How does a protein get a grip on a surface where oily patches lie between charges of both signs? Covering nonpolar atoms is usually favourable, but covering a charge without offering it a partner is costly. That is the problem posed by this site on a LysR family transcriptional regulator from Pseudomonadota, and the binder here is a nanobody. Every structure and every effect on binding below is computed, and none has been measured.

Target sequence: MLDLRRLRYFVALADELHFGRAAQRLHVAQPPLTRQIGLLEAELEFPLFQRTSRTVQLTTAGRRFLPFARAIVDDCVRAEDYARKLARGTAGS

Starting nanobody: QVQLVESGGGLVQVGGSLRLSCVVSGSVRNLAILGWYRQAPGKRREMVADIFLFGNTEYAGSVKGRFTISRDNAKKTSYLQMNNVKPEDTGVYYCRLDSKGEYWGQGTQVTVSS

The two are predicted to dock like this:
């Protein structure tokens, strides 16, 4: 089953195309970010990124997978927002 | 059940070379991240190198340019080629697998002598 933390990390790295900036955005150290991306790629059985010592780019598979990862992460945010609305509405009624 | 067995440790002279091997046995879908860690007496275990399923590698700064990690997926084996070894490389070297869980080998001693 896909791990939500790994999807969040993938989306952040896809937006930044830089491990350091993505780690900062996520408020984590860079080694944990790198680990979670590697674990996600192993689970999917294809690479999401290609990189040299100086660049990070999405692979073709990474670009194609990204919309699904975004949709899942966005749906989680929407579900959390709705849950907070229910809690406030319950307390207000 | 998953087991990791290290081999290749021993005594090596400063500036010399040594190659460590780790064979993974048992049922695992993917060998996602294979790694080598080391622990000197009285110190915390530290990362030395990782190799990812699709070939990307990460190294501790203290070993960059001297050590090379590689993997043979058909043999379920990782290798650590240690070149130009230094006294500070002395310690117990542990093989690590990070996949659906974290697995460690028993460790193999590397001792660098002058």
């Amino acid at each position: 089953m896909l791990d939500l933390r790994r999807l969040r990390y993938f989306v952040a790295l896809a937006d930044e195309l830089h491990f350091g900036r993505a780690a900062q955005r996520l408020h984590v150290a860079q080694p944990p970010l790198t680990r979670q991306i590697g674990l996600l790629e192993a689970e999917l059985e294809f690479p999401l990124f290609q990189r040299t010592s100086r660049t990070v780019q999405l692979t073709t598979a990474g670009r194609r997978f990204l919309p699904f990862a975004r949709a899942i992460v966005d749906d989680c945010v929407r579900a959390e927002d709705y849950a907070r609305k229910l809690a406030r509405g319950t307390a207000g009624s | 059940q998953v087991q990791l067995v290290e081999s290749g440790g021993g005594l090596v002279q400063v500036g010399g070379s040594l190659r460590l091997s780790c064979v993974v046995s048992g049922s695992v879908r993917n060998l996602a991240i294979l790694g080598w860690y080391r622990q000197a007496p009285g110190k915390r275990r530290e990362m030395v190198a990782d190799i990812f399923l699709f070939g990307n590698t990460e190294y501790a700064g203290s070993v960059k340019g001297r050590f090379t990690i590689s993997r043979d997926n058909a043999k379920k084996t990782s290798y650590l080629q240690m070149n130009n070894v230094k006294p500070e490389d002395t310690g117990v070297y542990y093989c690590r697998l990070d996949s659906k869980g974290e697995y460690w080998g028993q460790g193999t001693q590397v001792t660098v002598s002058s």

Residues are numbered sequentially along each chain, with no antibody numbering scheme. On the target, a helix presents T34, R35, G38, L39, E41 and A42, followed by a loop carrying E45, F46 and P47, and a strand carrying R51. Each candidate alters the nanobody and is compared with the template, the best design up to that point.

## Candidate 1: F52V

Say we engineer F52V into the binder. Gain, loss, or no real change in binding?

Prediction: A large loss.

In the template, F52 of CDR2 rests on the target's T34 and G38. Glycine has no side chain, so it leaves a bare stretch of helix that a flat ring can cover. Valine is short and branched and probably cannot reach across it. The model finds no reliable placement for this candidate, and F52 stays.

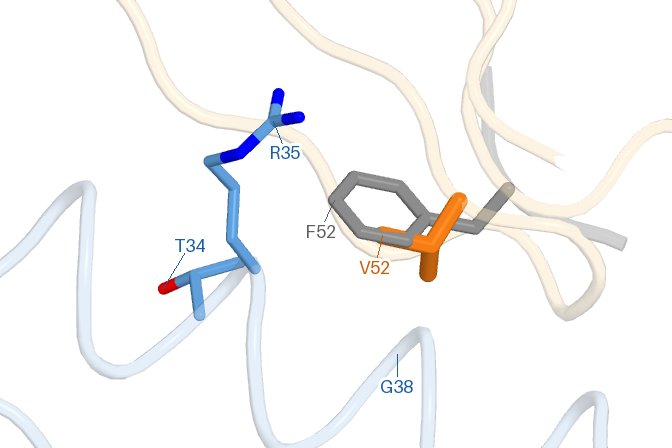
F52V beside target T34, R35 and G38, with the old side chain gray, the new one orange and the target's residues blue. Here and below, any dashes link polar atoms that lie close in one sampled model; only those that persist from model to model count as bonds in the text.

## Candidate 2: I33F and N56Y

Would I33F with N56Y be considered an affinity-maturing pair?

Prediction: No, it erodes affinity severely.

The binder's I33, in CDR1, lies against target R35 and L39, while N56 in CDR2 only grazes R51. With aromatic rings at both positions, the predicted complex becomes uncertain. A phenylalanine may crowd the space that isoleucine fills, but this candidate cannot separate the two changes. Neither is kept.

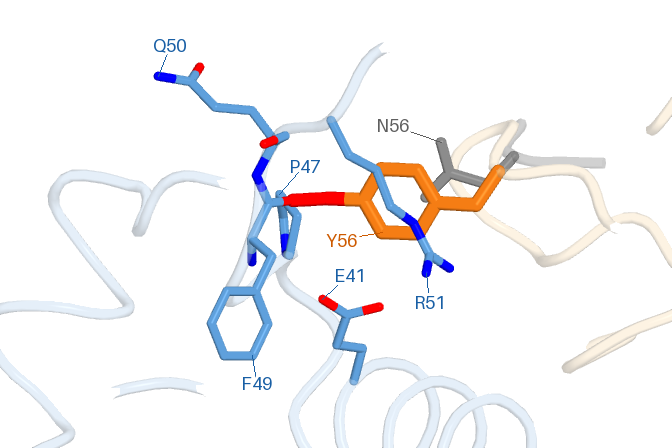
N56Y with target E41, P47, F49, Q50 and R51.

## Candidate 3: N30R and A32P

What do N30R and A32P together do to complex formation with the target?

Prediction: Complex formation is disfavoured.

Both changes are in CDR1. N30 forms a hydrogen bond to the backbone of target A42, whereas R30 lies against E45 and makes a salt bridge with it. P32 sits more snugly on L39 and A42 than alanine does. The new contacts look attractive, but the binder's R29 already pairs with E45 in the template, so another arginine may be a poor trade for the backbone bond. The template stands.

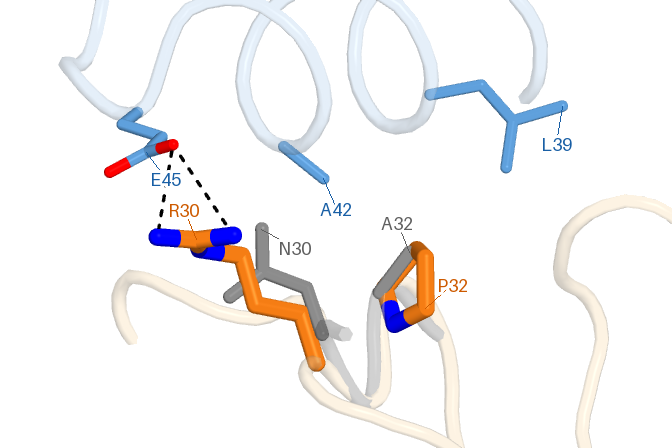
N30R and A32P near target L39, A42 and E45.

## Candidate 4: D50N and F54L

If you tried D50N and F54L in the binder, what would you anticipate for binding?

Prediction: A steep decline.

In CDR2, D50 has no lasting contact with the target, but F54 nestles among the target's E41, E45, F46 and P47. Leucine keeps the oily character and gives up the broad, flat face. That could explain why no convincing complex emerges, though D50N might also disturb the nanobody itself. Both are dropped.

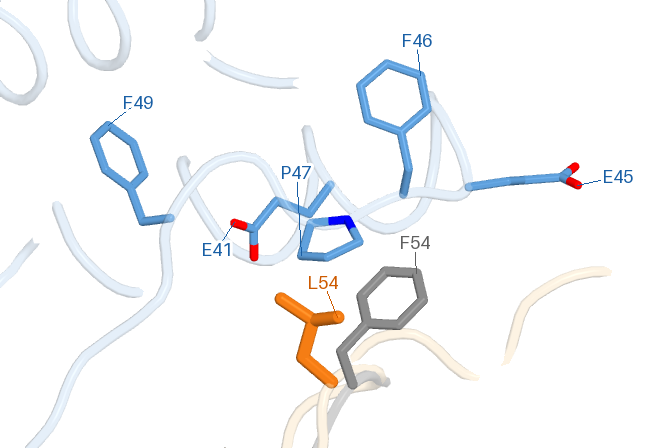
F54L laid onto the earlier design's pose, with target E41, E45, F46, P47 and F49.

## Candidate 5: F52R and E58V

Is binding to the target worse or better with F52R and E58V?

Prediction: Much worse.

Binder F52 covers target T34 and G38, and binder E58 touches T34 while forming a salt bridge with R51. The pair replaces the ring with a positive charge and removes an acid, in a region flanked by the target's R35 and R51. Either could be damaging, and the model cannot settle on a binding mode. The template is unchanged.

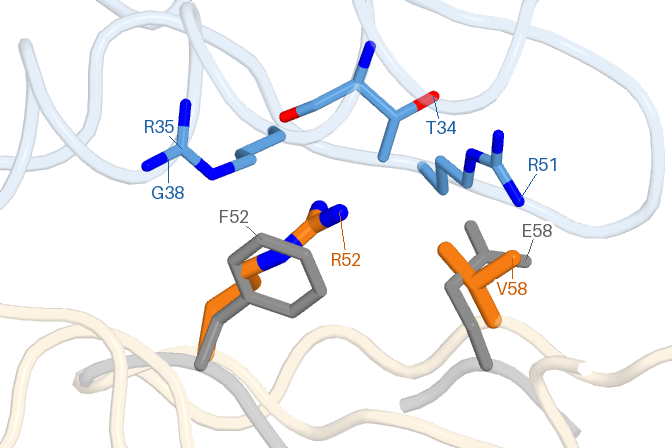
F52R and E58V with target T34, R35, G38 and R51.

## Candidate 6: F52G and S99A

Suppose we build in F52G and S99A. Does binding gain, lose or hold steady?

Prediction: A large loss.

Glycine leaves no side chain to cover target T34 and G38, and the placement of the binder becomes doubtful. S99, in CDR3, only brushes L39 in the template. Since F52V fares so badly alone, the missing ring is the likelier cause. Neither change goes forward.

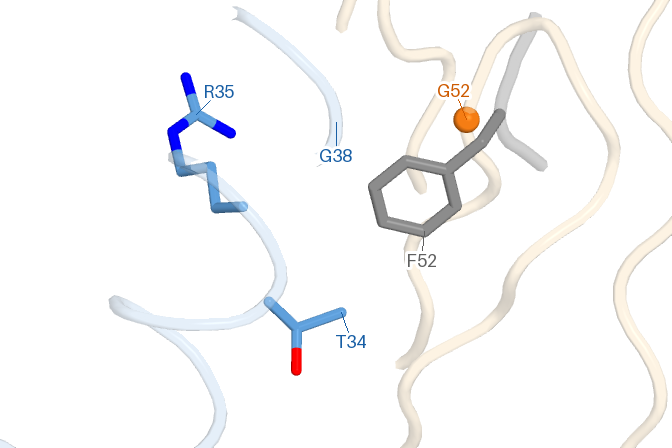
F52G with target T34, R35 and G38.

## Candidate 7: L53M and S99T

Would L53M with S99T count as affinity maturation?

Prediction: Yes, the pair matures affinity.

M53 in CDR2 leans on target A42, as leucine does, and T99 skims L39, as serine does. Meanwhile the binder's R29 loses its salt bridge to E45, and N30 its hydrogen bond to A42. Flexible methionine may fit the small alanine more comfortably, but the contacts do not explain the gain, and neither change can take sole credit. Both enter the template.

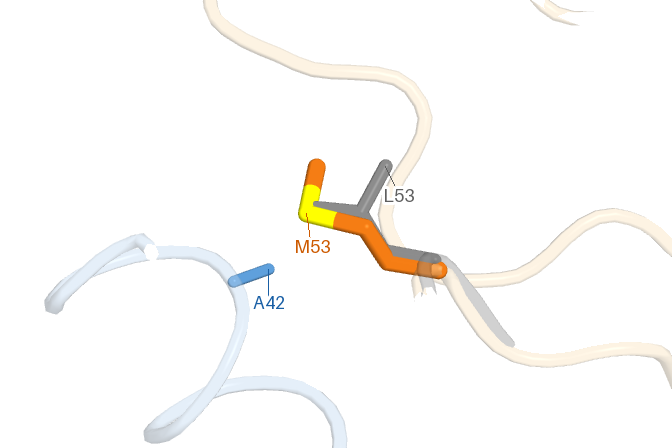
L53M beside target A42.

## Candidate 8: A32P

How does A32P by itself bear on complex formation?

Prediction: Complex formation is essentially unaffected.

Proline turns the binder's light touch on target L39 and A42 into closer packing. The R29 salt bridge to E45 and the N30 bond to A42 also return, yet these additions bring no clear benefit, and the template keeps alanine. The result does suggest that N30R is the liability in candidate 3, although the template differs.

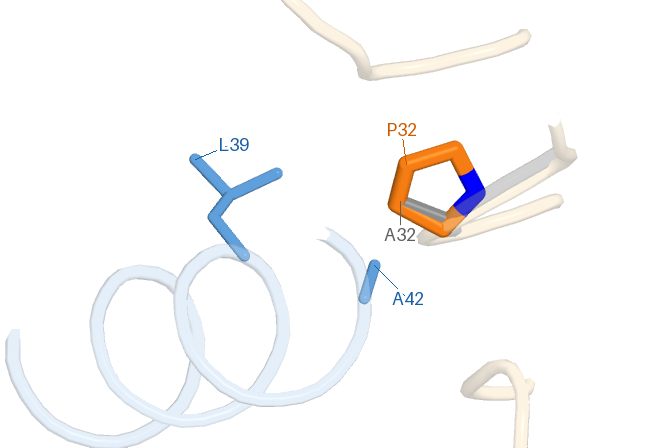
A32P with target L39 and A42.

## Candidate 9: A32D

What would you expect for binding if you tried A32D?

Prediction: A sharp decline.

The binder's A32 faces the nonpolar side chains of target L39 and A42. Aspartate would have to shed water there with no positive partner at hand, a plausible reason why the model offers no dependable complex. The change is discarded.

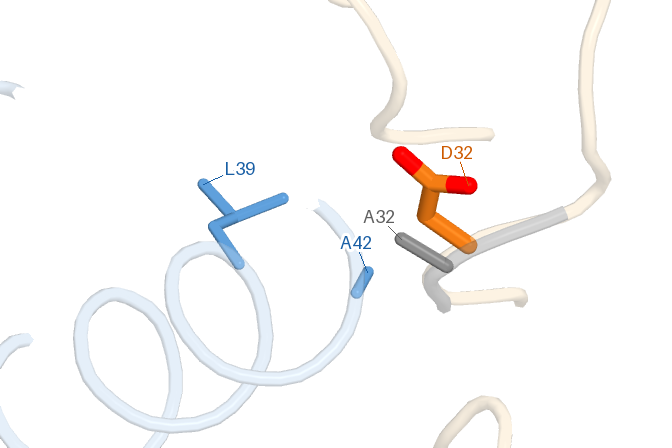
A32D with target L39 and A42.

## Candidate 10: F54G

Is binding to the target worse or better with F54G?

Prediction: Far worse.

This removes the binder's ring from its seat among target E41, E45, F46 and P47, and the complex is no longer predicted with confidence. With nothing else changed, the loss belongs to position 54. The ring probably anchors CDR2 against F46, P47 and the carbon stems of the glutamates, though glycine may also loosen the loop. F54 stays.

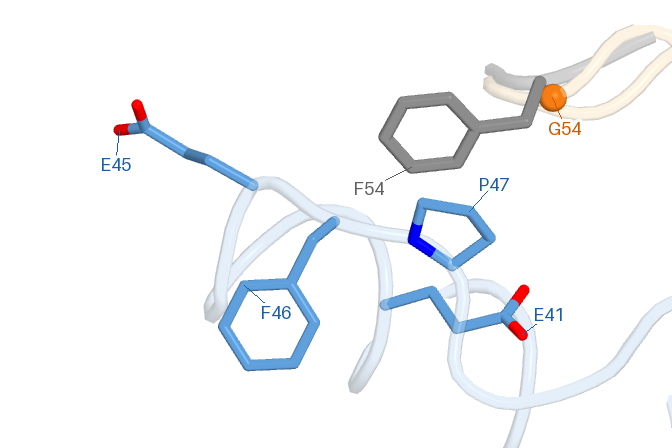
F54G laid onto the earlier design's pose, with target E41, E45, F46 and P47.

## Candidate 11: A32W

Say we put A32W into the binder. Gain, loss, or little difference in binding?

Prediction: A large loss.

Alanine makes only slight contact with target L39 and A42, which can look like an invitation to fill a gap. With tryptophan, however, no trustworthy pose is found. The space seems able to take a compact proline but nothing so bulky, and A32W is set aside.

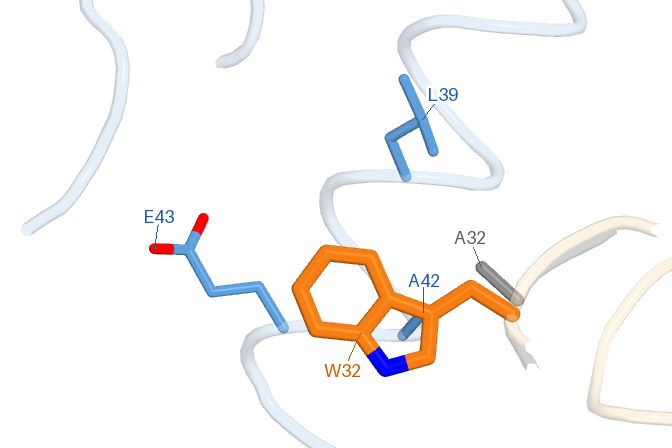
A32W with target L39, A42 and E43.

## Candidate 12: D98Y

Is D98Y an affinity-maturing change?

Prediction: No, it erodes affinity.

D98 in CDR3 lies along target R35 and forms a salt bridge with it. Tyrosine still contacts R35 and reaches L39 too, but cannot pair with the charge. The extra packing apparently fails to repay that loss, perhaps because the binder's own positive R96 is also close to R35. The template keeps D98.

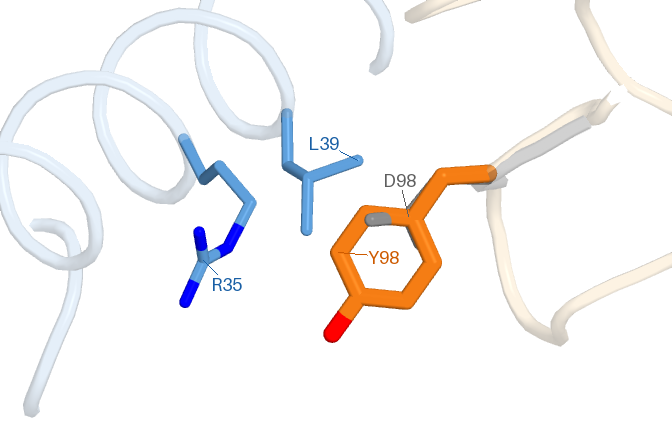
D98Y with target R35 and L39.

## Candidate 13: F54Q and R96P

Predict the effect of F54Q and R96P on complex formation.

Prediction: Complex formation is strongly disfavoured.

R96P removes a CDR3 charge that sits uncomfortably near target R35, but proline could distort the base of that loop. F54Q puts a polar amide where the ring meets E41, E45, F46 and P47. The model gives no clear binding mode, so any benefit from easing the repulsion is hidden. Both are left behind.

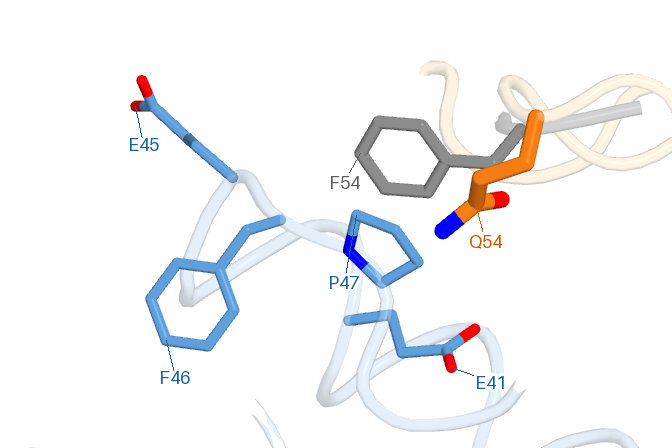
F54Q laid onto the earlier design's pose, with target E41, E45, F46 and P47.

## Candidate 14: F52Y

If you tried F52Y, what outcome for binding would you anticipate?

Prediction: Essentially no change.

Tyrosine preserves the binder's contacts with target T34 and G38 and extends to R35. Set beside the valine, arginine and glycine candidates, this suggests that the aromatic ring is what matters at position 52. The hydroxyl is tolerated without clear advantage, so phenylalanine remains.

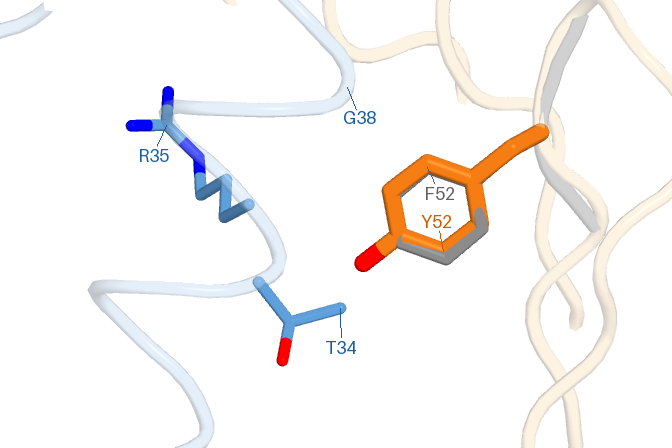
F52Y with target T34, R35 and G38.

## Candidate 15: K100D

Is binding worse or better with K100D?

Prediction: Better.

K100 in CDR3 makes no persistent contact with the target. Aspartate reverses the charge and forms a salt bridge with R6, on a helix near the target's N-terminus. It probably also helps to make CDR3 less positive as it faces R6 and R35. D100 joins M53 and T99 in the template.

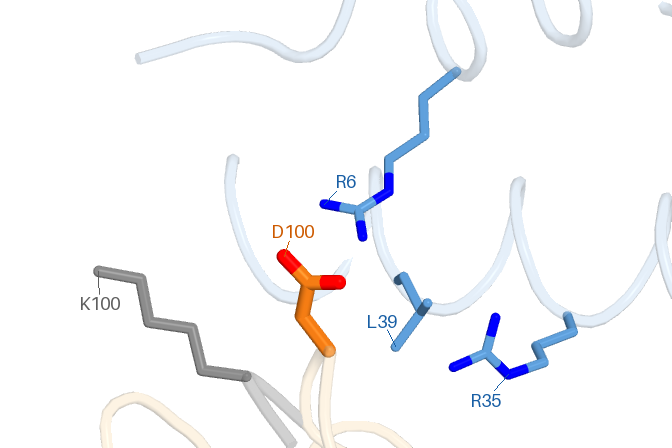
K100D with target R6, R35 and L39.

## Candidate 16: N56Y

Say we engineer N56Y alone. Gain, loss, or no real change in binding?

Prediction: No real change.

In the current template, binder N56 already rests against target R51, and tyrosine does the same without finding a new partner. It is not adopted. Its tolerance here points to I33F as the likelier problem in candidate 2, bearing in mind that the template has since changed.

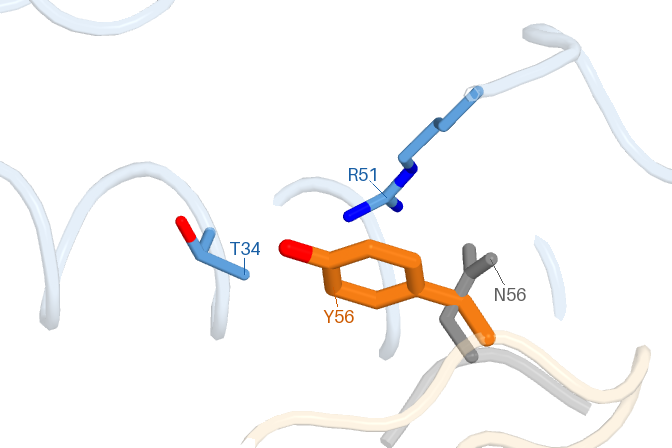
N56Y with target T34 and R51.

## Candidate 17: A32V and F54Y

Would A32V with F54Y mature affinity?

Prediction: No, it erodes affinity badly.

These small additions leave the model without a credible complex. Valine adds branching where binder A32 lightly meets target G38, L39 and A42. Tyrosine adds a hydroxyl to the ring seated among E41, E45, F46 and P47. Either could overfill its space, and neither is tested alone. The template stays as it is.

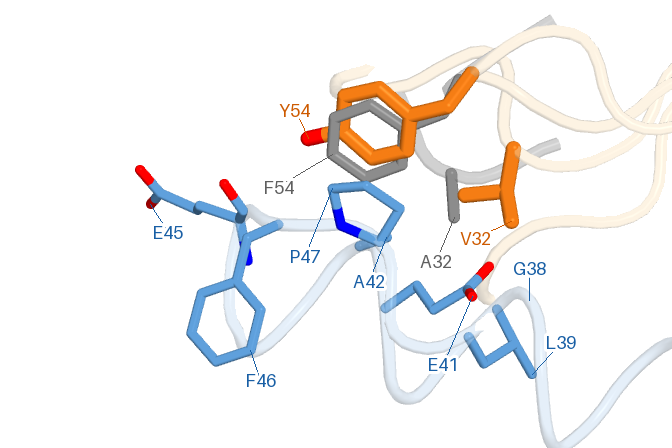
F54Y and A32V with target G38, L39, E41, A42, E45, F46 and P47.

## Candidate 18: A32P and G101P

What is the outcome of A32P and G101P for complex formation?

Prediction: Complex formation is favoured.

P32 settles onto target L39 and A42, while P101 in CDR3 gives up glycine's faint contact with R35. Elsewhere in the binder, R29 regains its salt bridge to E45, N30 bonds again to the A42 backbone, and E58 meets T34. Proline restricts the backbone, so the pair may hold the loops in a suitable shape. A32P alone is neutral on an earlier template, hinting that G101P or the combination matters. Both are carried forward.

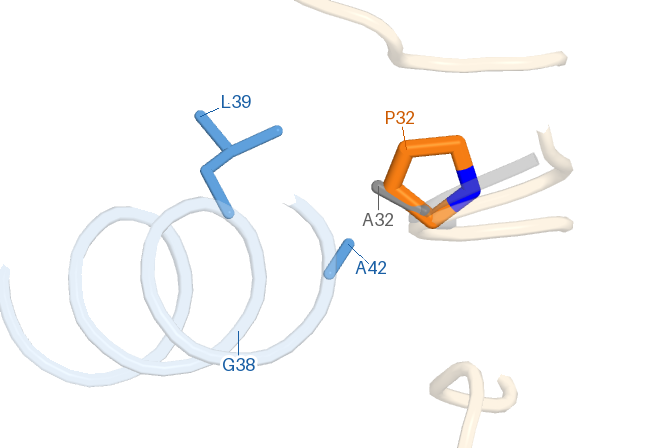
A32P with target G38, L39 and A42.

## Candidate 19: F52Y and F54S

What would you anticipate for binding with F52Y and F54S?

Prediction: A steep decline.

Y52 again covers target T34, R35 and G38, but little S54 loses the ring's hold on E41, E45, F46 and P47. The binder's D100 also slips away from L39. Because F52Y alone is neutral on an earlier template, F54S is the probable cause. Neither is kept.

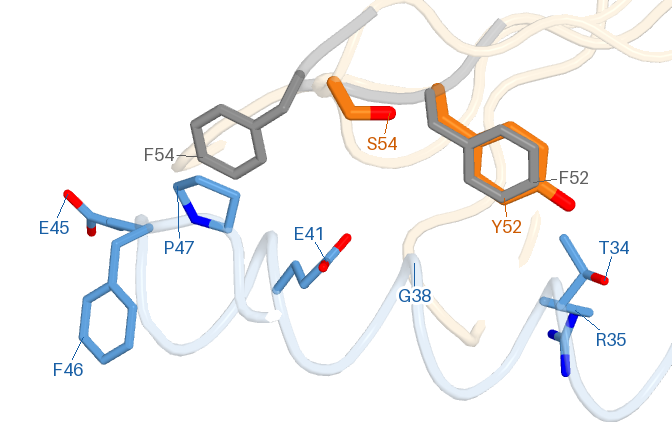
F52Y and F54S with target T34, R35, G38, E41, E45, F46 and P47.

## What this target wants

The best design overall is candidate 18, carrying A32P, L53M, S99T, K100D and G101P. Its modelled interface is confident, and it is predicted to bind far better than the starting nanobody.

Final sequence: QVQLVESGGGLVQVGGSLRLSCVVSGSVRNLPILGWYRQAPGKRREMVADIFMFGNTEYAGSVKGRFTISRDNAKKTSYLQMNNVKPEDTGVYYCRLDTDPEYWGQGTQVTVSS

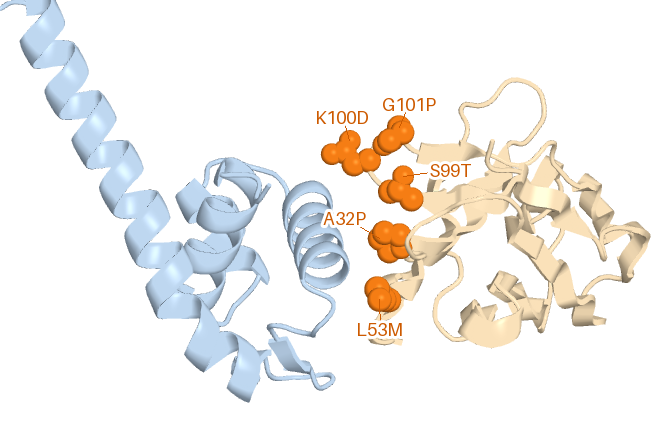
The final complex, with the target pale blue, the binder pale orange and the side chains that differ from the start as orange spheres.

The predictions favour two aromatic anchors in the binder's CDR2. Position 52 takes phenylalanine or tyrosine over target T34 and G38. Position 54 does best as phenylalanine against E41, E45, F46 and P47: every candidate replacing it fares much worse, though only glycine is tested alone. Along the helix, the favoured design sets compact P32 and aliphatic I33 and M53 against the surface formed by R35, L39 and A42.

Around this core, the predictions favour complementary charges. In the final model, binder D98 pairs with target R35, and D100 pairs with R6 and R35 while touching L39. The binder's E58 meets R51, its R29 meets E45, and its N30 bonds to the A42 backbone.

The predictions argue against stripping either aromatic ring, putting an acid or a bulky side chain at position 32, and trading the D98 salt bridge for packing. I33F and N30R are also suspect, on less direct evidence.